Student: Which surface does this 69-residue minibinder cover on its target, an archaeal SRPBCC family protein?

The target sequence is MRGWPFYADNSVVIDAPKEVVWKAISSPGNLNDSHPFCLENKVLNWPGEESVDTLEYLNGFVIVRRFQTWDEGDGYSLMTGREGGRQSFVKWEISEVSAERTLLKITVHPHLLSDRNRITASLAYLFYIRPKLRKYLFSVTRGFAWQIKNKKKIPRNHFGEHPWFS

The starting binder is DDDADGNFTPEEFQEFVDAFLKFMKKKNGGEVPTDEELRELRRLAKKFVAYLNKKYGKDIEAFFKAFFQ

In silico complex, binder last:
């Protein structure tokens, strides 16, 4: 069944060649250095389309990332959520803007709607969920840009706290 | 954080739904909503967001259970 028709995305242009950005998003354990809400990123299997890792957020919330596709140099897609819980589809894409500039875009497709209270669910999604996801993705994309520029681990909550993950 | 007191009555929710549907009808018909209509929609949306944030702000699973499961 097709998922919820709404998605949330954010993107950033990073002042680095595509190959550098690819290394930053494809190295095992990369969330430890670049994700401002990451307490711990543990690799279970890496790299490629069968990759699996876990992300523990600063507030102790833990998700598992199970990769679906792996397009070497261009991006990847994965399913993520609590083990045994609802899963969201996430796509990471990089594209060349110029030889020294790369666009990183992250898109989240949240899991299925209930058919019940569709207007209520749509209003809650449009006015509450999607803005908070966009804020989250702002911090994550800029975390990679910051890490690449500064070449060190991004401080926790560098772009501010997030009510769901800090 | 919350922009309002976090209370949101069933009557206010119905007003929010009505205001949103009116906005969508105008937008789909190529009309421009009035300043008053936009102000009222914004006011109700802020109250709704404040309510959700107060009740579910640190527990997204509880939110999804209440609204999508």
């Amino acid at each position: 069944m097709r998922g919820w028709p709404f998605y949330a995305d954010n993107s950033v242009v990073i002042d680095a060649p595509k190959e550098v950005v690819w290394k930053a998003i494809s190295s095992p354990g990369n969330l430890n250095d670049s994700h401002p809400f990451c307490l711990e990123n543990k690799v279970l299997n890496w790299p490629g389309e069968e990759s699996v890792d876990t992300l523990e957020y600063l507030n102790g919330f833990v998700i598992v990332r199970r990769f679906q596709t792996w397009d070497e140099g261009d991006g990847y897609s994965l399913m993520t959520g609590r083990e045994g819980g609802r899963q969201s589809f996430v796509k990471w894409e990089i594209s060349e803007v110029s030889a020294e500039r790369t666009l990183l875009k992250i898109t989240v497709h949240p899991h299925l709607l209930s058919d019940r209270n569709r207007i209520t669910a749509s209003l809650a999604y449009l006015f509450y969920i999607r803005p908070k996801l966009r804020k989250y993705l702002f911090s994550v994309t800029r975390g990679f840009a910051w890490q690449i520029k500064n070449k060190k681990k991004i401080p926790r909550n560098h772009f501010g706290e997030h009510p769901w993950f800090s | 954080d919350d922009d309002a007191d976090g209370n949101f009555t069933p009557e206010e929710f119905q007003e929010f739904v009505d205001a949103f549907l009116k906005f969508m009808k105008k937008k789909n018909g190529g009309e421009v909503p009035t300043d008053e209509e936009l102000r009222e929609l914004r006011r109700l949306a802020k109250k709704f967001v404040a309510y959700l944030n107060k009740k579910y702000g640190k527990d997204i699973e509880a939110f999804f259970k209440a609204f999508f499961q």

Tutor: Mainly a hydrophobic helical stretch of the target, from I119 to I129, plus nearby loop residues such as L113 and W164. All three binder helices contribute. Every structure and binding outcome here is computed, not measured.

Student: Binder F20, in helix 1, rests against target L123, L126 and F127. What does F20→L do to the interaction?

Tutor: It is predicted to loosen it, and the mutant has no reliable placement on the target. Leucine is probably too small to cover that patch.

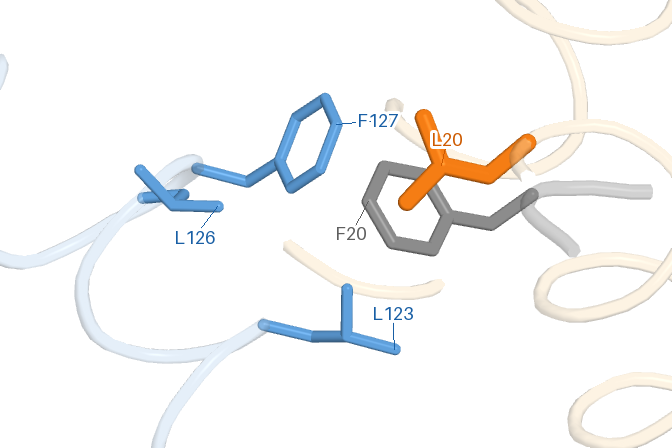
F20→L near target L123, L126 and F127, with the old side chain gray, the new one orange and target residues blue. Only one of the repeated predictions is pictured each time, with dashes for its possible hydrogen bonds; the text goes by what most predictions agree on, which may be fewer bonds.

Student: Binder A45 in helix 2 touches target F127, and F68 in the binder's tail touches target L113. Does A45→M/F68→Q bind more tightly than the baseline, our best design so far?

Tutor: No, less tightly in the prediction, with no trustworthy pose. Crowding at 45 or a polar group replacing the ring at 68 could be responsible.

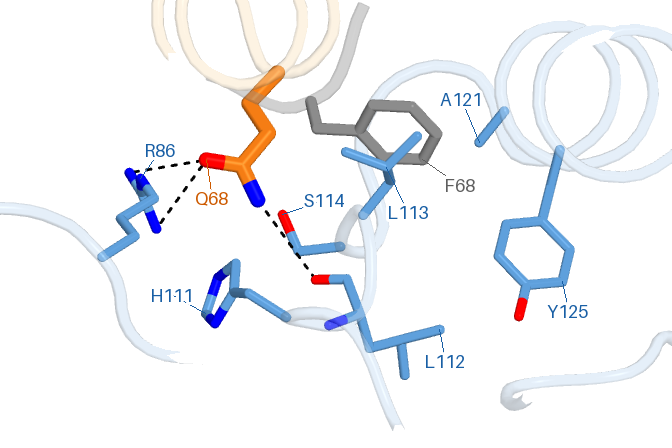
F68→Q with target residues including L112, L113 and A121.

Student: Binder F13 in helix 1 meets target T120, while E61 in helix 3 forms a salt bridge with target R82. How would you characterise F13→N/E61→N?

Tutor: Predicted binding is essentially unchanged. In a shifted pose, N13 only grazes target T120, N61 lies against target F61 and R82, and binder F68's backbone hydrogen-bonds to target R86. The gains may offset the losses.

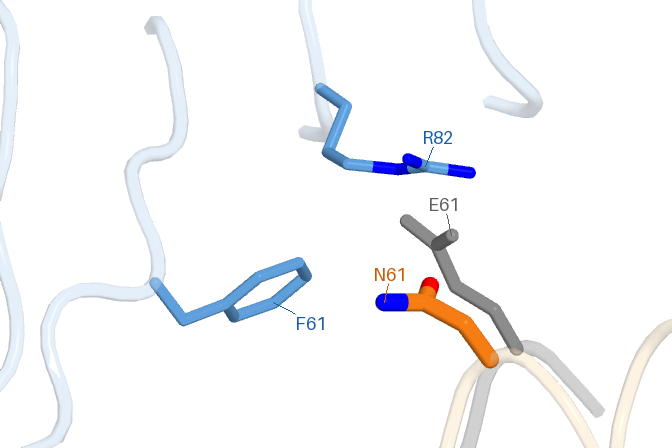
E61→N beside target F61 and R82.

Student: Suppose we have F13→I/F67→Y, changing the rings on target T120 and A124 respectively. Is the binder poorer?

Tutor: No, it is expected to be about as good. The pose moves, and I13 nearly leaves T120, while Y67 in helix 3 covers both T120 and A124, perhaps compensating.

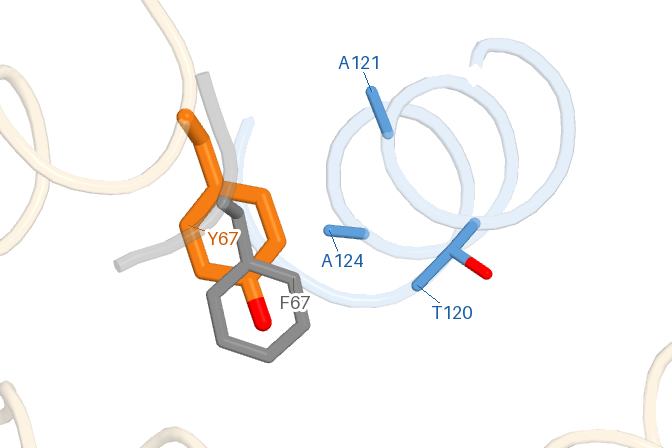
F67→Y beside target T120, A121 and A124.

Student: Binder I60, in helix 3, leans on target W164. What does I60→P do?

Tutor: It tightens the modelled interaction, and this mutant becomes the baseline. P60 still meets W164, the pose shifts, and binder F68's backbone bonds to target R86. That bond appeared earlier without a net benefit, so proline's rigid ring may instead help by positioning the helix.

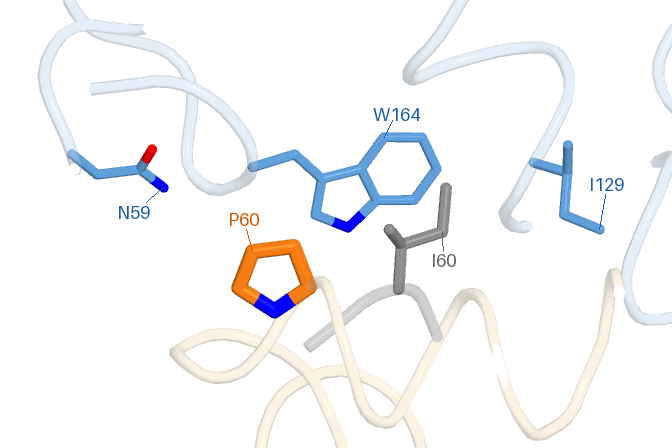
I60→P with target N59, I129 and W164.

Student: Binder F67 touches target A124, and F68 now contacts target R86 and I129. Does F67→Y/F68→N bind more tightly?

Tutor: No, it is predicted to bind less tightly, although Y67 adds target T120, N68 hydrogen-bonds to the backbone of target L113, and binder Q69's backbone bonds to target R116. Since Y67 was tolerated in another pairing, losing the ring at 68 is the likelier cause.

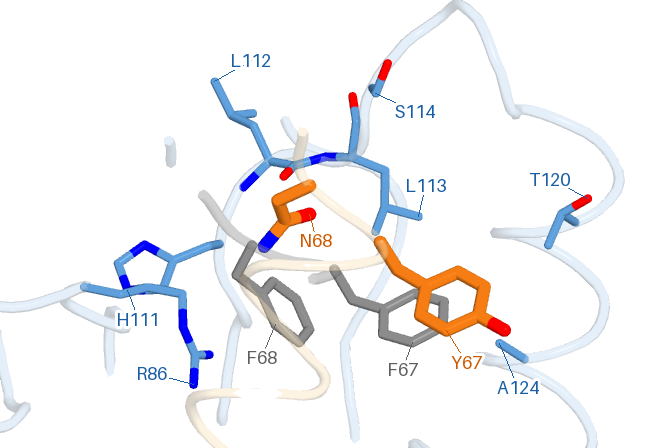
F67→Y/F68→N near target R86, L113, T120 and A124, with the old binder overlaid on the new pose.

Student: Binder Y56, in helix 2, only brushes target Y128. What is the outcome of Y56→K?

Tutor: Greatly impaired binding in the prediction, with no dependable pose. So faint a contact doesn't explain it; the ring may support the binder's own fold.

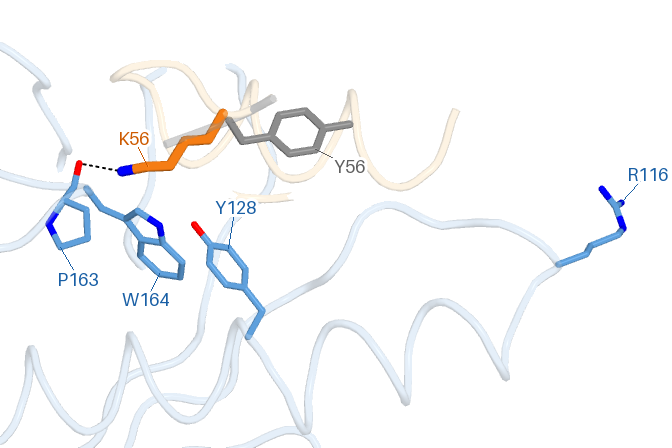
Y56→K with target R116, Y128, P163 and W164.

Student: Binder A66, in helix 3, has no consistent partner on the target. Would A66→T make a poorer binder?

Tutor: No, computed binding stays about level. T66 hydrogen-bonds to target R116 through its backbone, which requires no particular side chain.

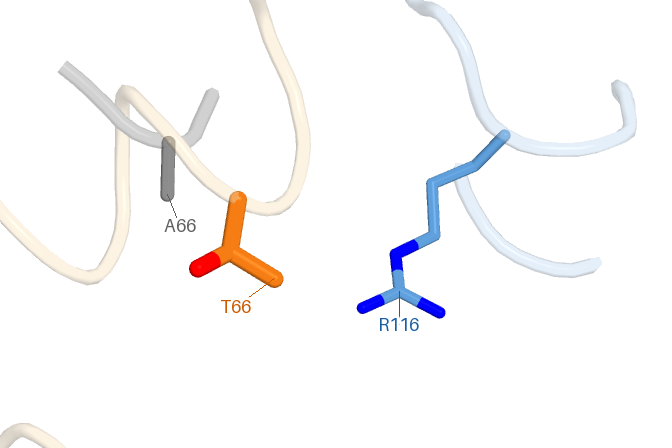
A66→T beside target R116.

Student: Binder F13 now lies on target T120 and L123, and binder A45 on target F127. How does F13→H/A45→G affect the interaction?

Tutor: The predicted interaction holds. H13 touches and hydrogen-bonds to T120, G45 hardly reaches F127, and binder F64 picks up target W164. These changes may cancel, and the baseline still carries only I60→P.

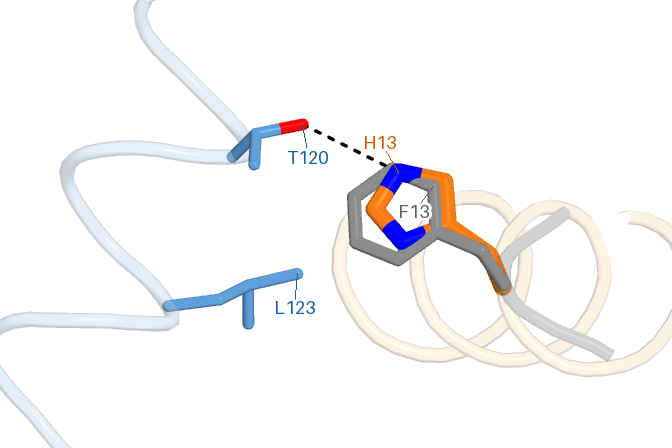
F13→H beside target T120 and L123.

Student: Binder N53 in helix 2 hydrogen-bonds to target Y128, and the terminal Q69 skims target R86. Does N53→D/Q69→R bind more tightly than the baseline?

Tutor: Yes, by prediction, and both mutations are kept. D53 retains the bond, presses against Y128 and forms a salt bridge with target K132. R69 lies along target L113 and D115, pairing with D115's charge, while its backbone bonds to target R86 and the L113 backbone. Binder F64, F67 and F68 also gain contacts with target W164, S114 and A124 respectively. Complementary charges probably help, though neither mutation can be credited alone.

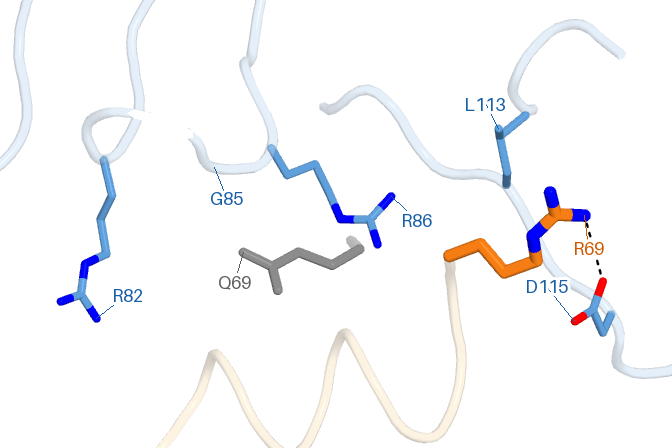
Q69→R with target residues including R86, L113 and D115.

Student: How would you characterise A45→R/R69→N, which replaces the alanine on target F127 and that arginine on target L113 and D115?

Tutor: Predicted binding is severely impaired. R45 still meets F127, but N69 loses the salt bridge and backbone bonds, and binder F64 and F68 shed contacts too. The tail seems to lose its anchor, and a bulky charge at 45 may add to the cost.

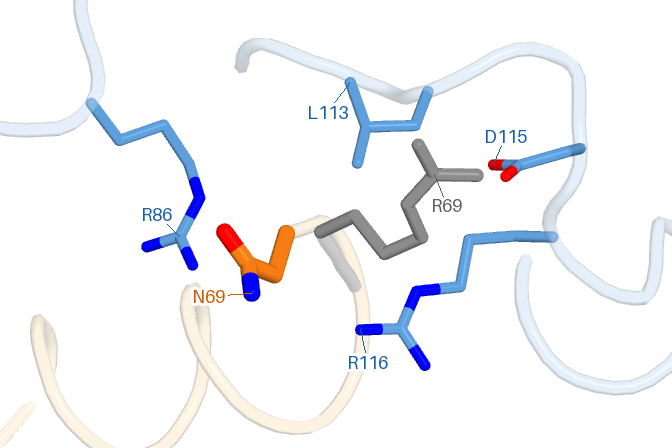
R69→N with target R86, L113, D115 and R116.

Student: In helix 1, binder F16 covers target L123 and F127, and F20 covers both plus L126. Would F16→W/F20→Y make a poorer binder?

Tutor: Yes, a far poorer one in the model. W16 keeps its partners, but Y20 retains only L123, and binder F13 loses that leucine. A larger ring and an added hydroxyl may fit this greasy patch badly.

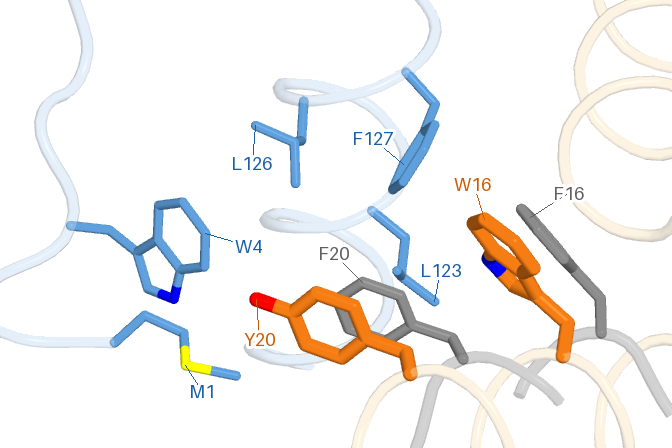
F16→W/F20→Y with target residues including L123, L126 and F127.

Student: Binder L52 in helix 2 touches target Y128. Binder F67 contacts target R116, T120 and A124, with a backbone bond to S114. What does L52→F/F67→N do?

Tutor: It sharply loosens the computed interaction. F52 stays on Y128 and adds a backbone bond to it, but N67 finds no lasting partner, and binder F64, A66 and F68 lose contacts. Removing the ring at 67 plausibly unsettles that end, though the pair leaves this unproven.

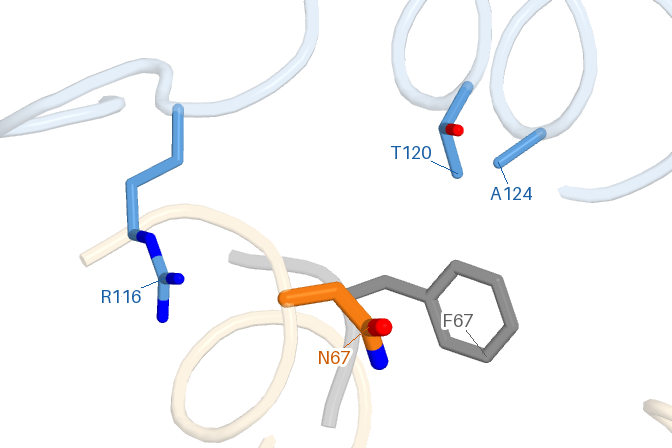
F67→N with target R116, T120 and A124.

Student: Does F16→M/F20→W, replacing the rings over target L123, L126 and F127, bind more tightly?

Tutor: No, weaker binding is predicted. M16 scarcely reaches L123, W20 meets L123 and L126, and neither holds F127. Binder F13 again loses L123. The paired phenylalanines seem to supply a shape that other hydrophobic residues don't readily match.

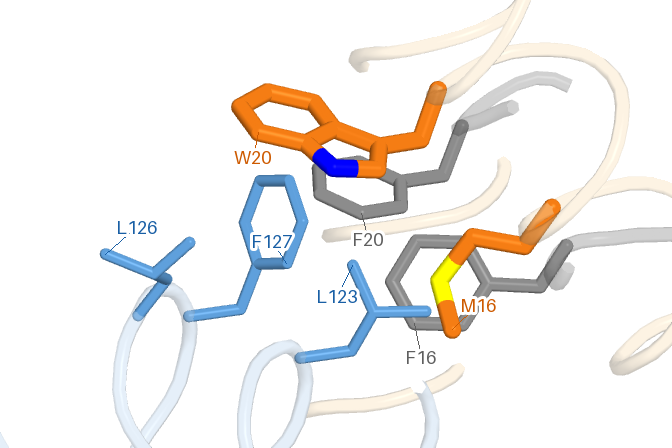
F16→M/F20→W beside target L123, L126 and F127.

Student: Binder A66 now has a backbone bond to target R116. What is the outcome of A66→Y?

Tutor: Much the same predicted binding. Y66 keeps the bond and lays its ring against R116. With threonine also neutral, this position probably sits at a tolerant edge.

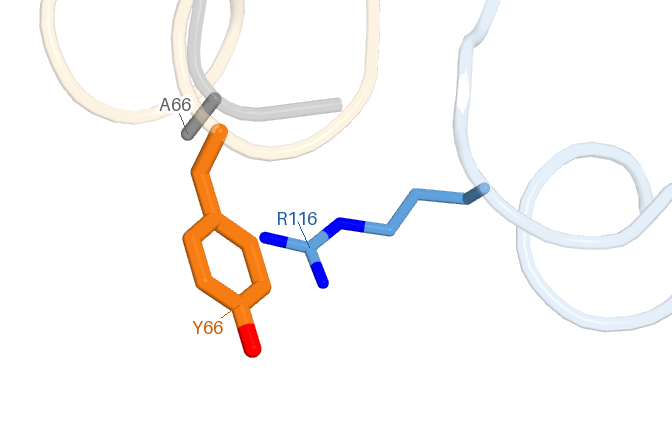
A66→Y beside target R116.

Student: Binder L21 in helix 1 touches target I119. Binder F68 nestles among target L112, L113, S114, A121, A124 and I129, its backbone bonded to R86. Would L21→M/F68→W be poorer?

Tutor: Yes, it is expected to be. M21 almost loses I119, W68 gives up S114 and A124, and binder F67's bond to S114 disappears. Tryptophan may be too large there, though methionine could share the blame.

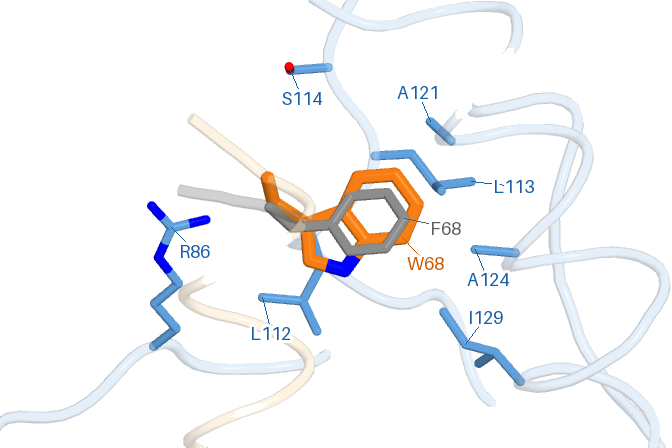
F68→W among target residues including L112, L113, A121 and I129.

Student: What does L52→I/F68→Y do, changing the leucine on target Y128 and the ring in that same pocket?

Tutor: Nothing notable; the modelled interaction holds. I52 stays on Y128. Y68 keeps the pocket contacts and trades the R86 bond for bonds to the backbones of target A121 and Y125, while binder F48 loses target L123. Tyrosine apparently fits much as phenylalanine does.

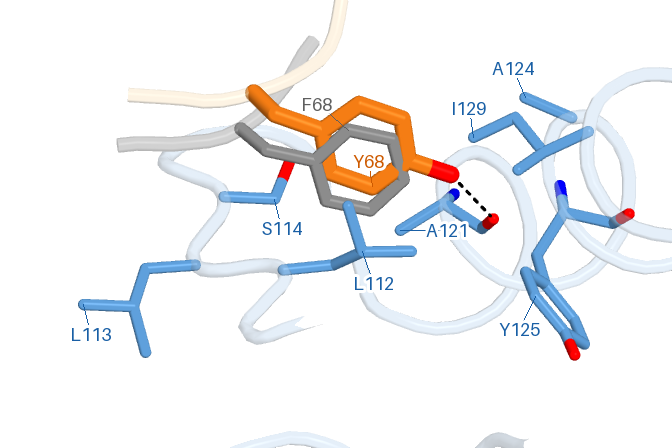
F68→Y among target residues including L112, A121, Y125 and I129.

Student: Binder V17 in helix 1 touches target I119, and F63 in helix 3 touches target Y128 and I129. Does V17→I/F63→L bind more tightly?

Tutor: Yes, tighter binding is predicted, and both mutations join the baseline. Each residue keeps its partners. Binder F64 gains target R86, while F67 and F68 lose target S114, and F68 also loses target A124. Those contacts don't explain the gain; a subtly better fit is possible.

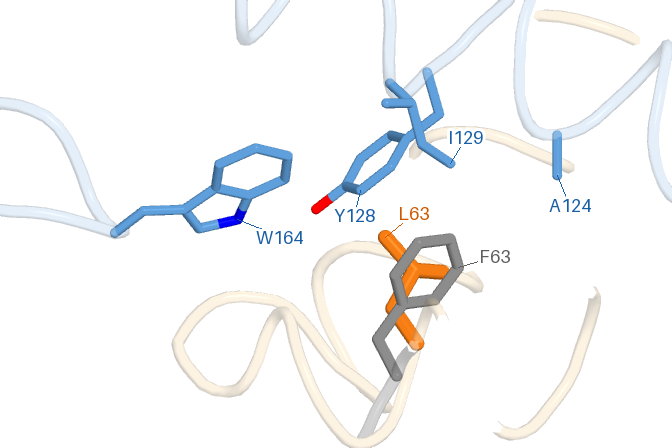
F63→L with target A124, Y128, I129 and W164.

Student: Which design is best overall?

Tutor: The one carrying V17→I/N53→D/I60→P/F63→L/Q69→R. It is predicted to bind far better than the start, with a confidently modelled interface.

Its sequence is DDDADGNFTPEEFQEFIDAFLKFMKKKNGGEVPTDEELRELRRLAKKFVAYLDKKYGKDPEALFKAFFR

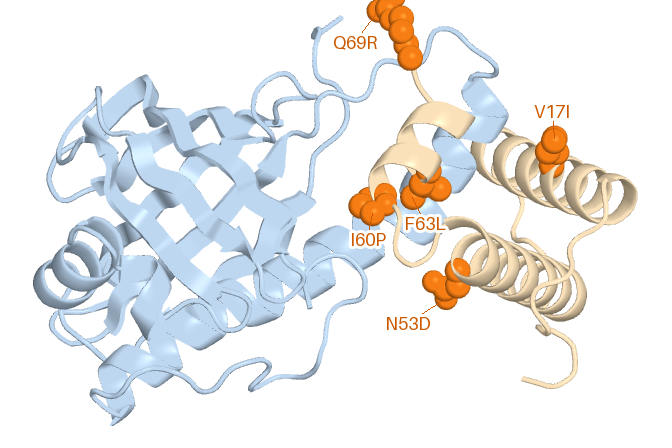
The final complex, with the target pale blue, the binder pale orange and side chains that differ from the start as orange spheres.

Student: So what does this target want from a binder?

Tutor: The predictions favor closely fitted hydrophobic side chains along its helical stretch: binder F16 and F20 over target L123 and F127, binder I17 and L21 on target I119, and binder V49, L52 and L63 around target Y128. They also favor phenylalanine, or possibly tyrosine, at binder 67 and 68, and proline at 60 against target W164. Around that core they favor complementary charges, with binder D53 facing target K132 and binder R69 facing target D115.

Binder positions 13, 61 and 66 appear tolerant. The predictions argue against leucine at 20 and lysine at 56. Less certainly, because the mutations come in pairs, they disfavor reshaping the rings at 16 and 20, bulky residues at 45, amide side chains at 67 to 69, and tryptophan at 68.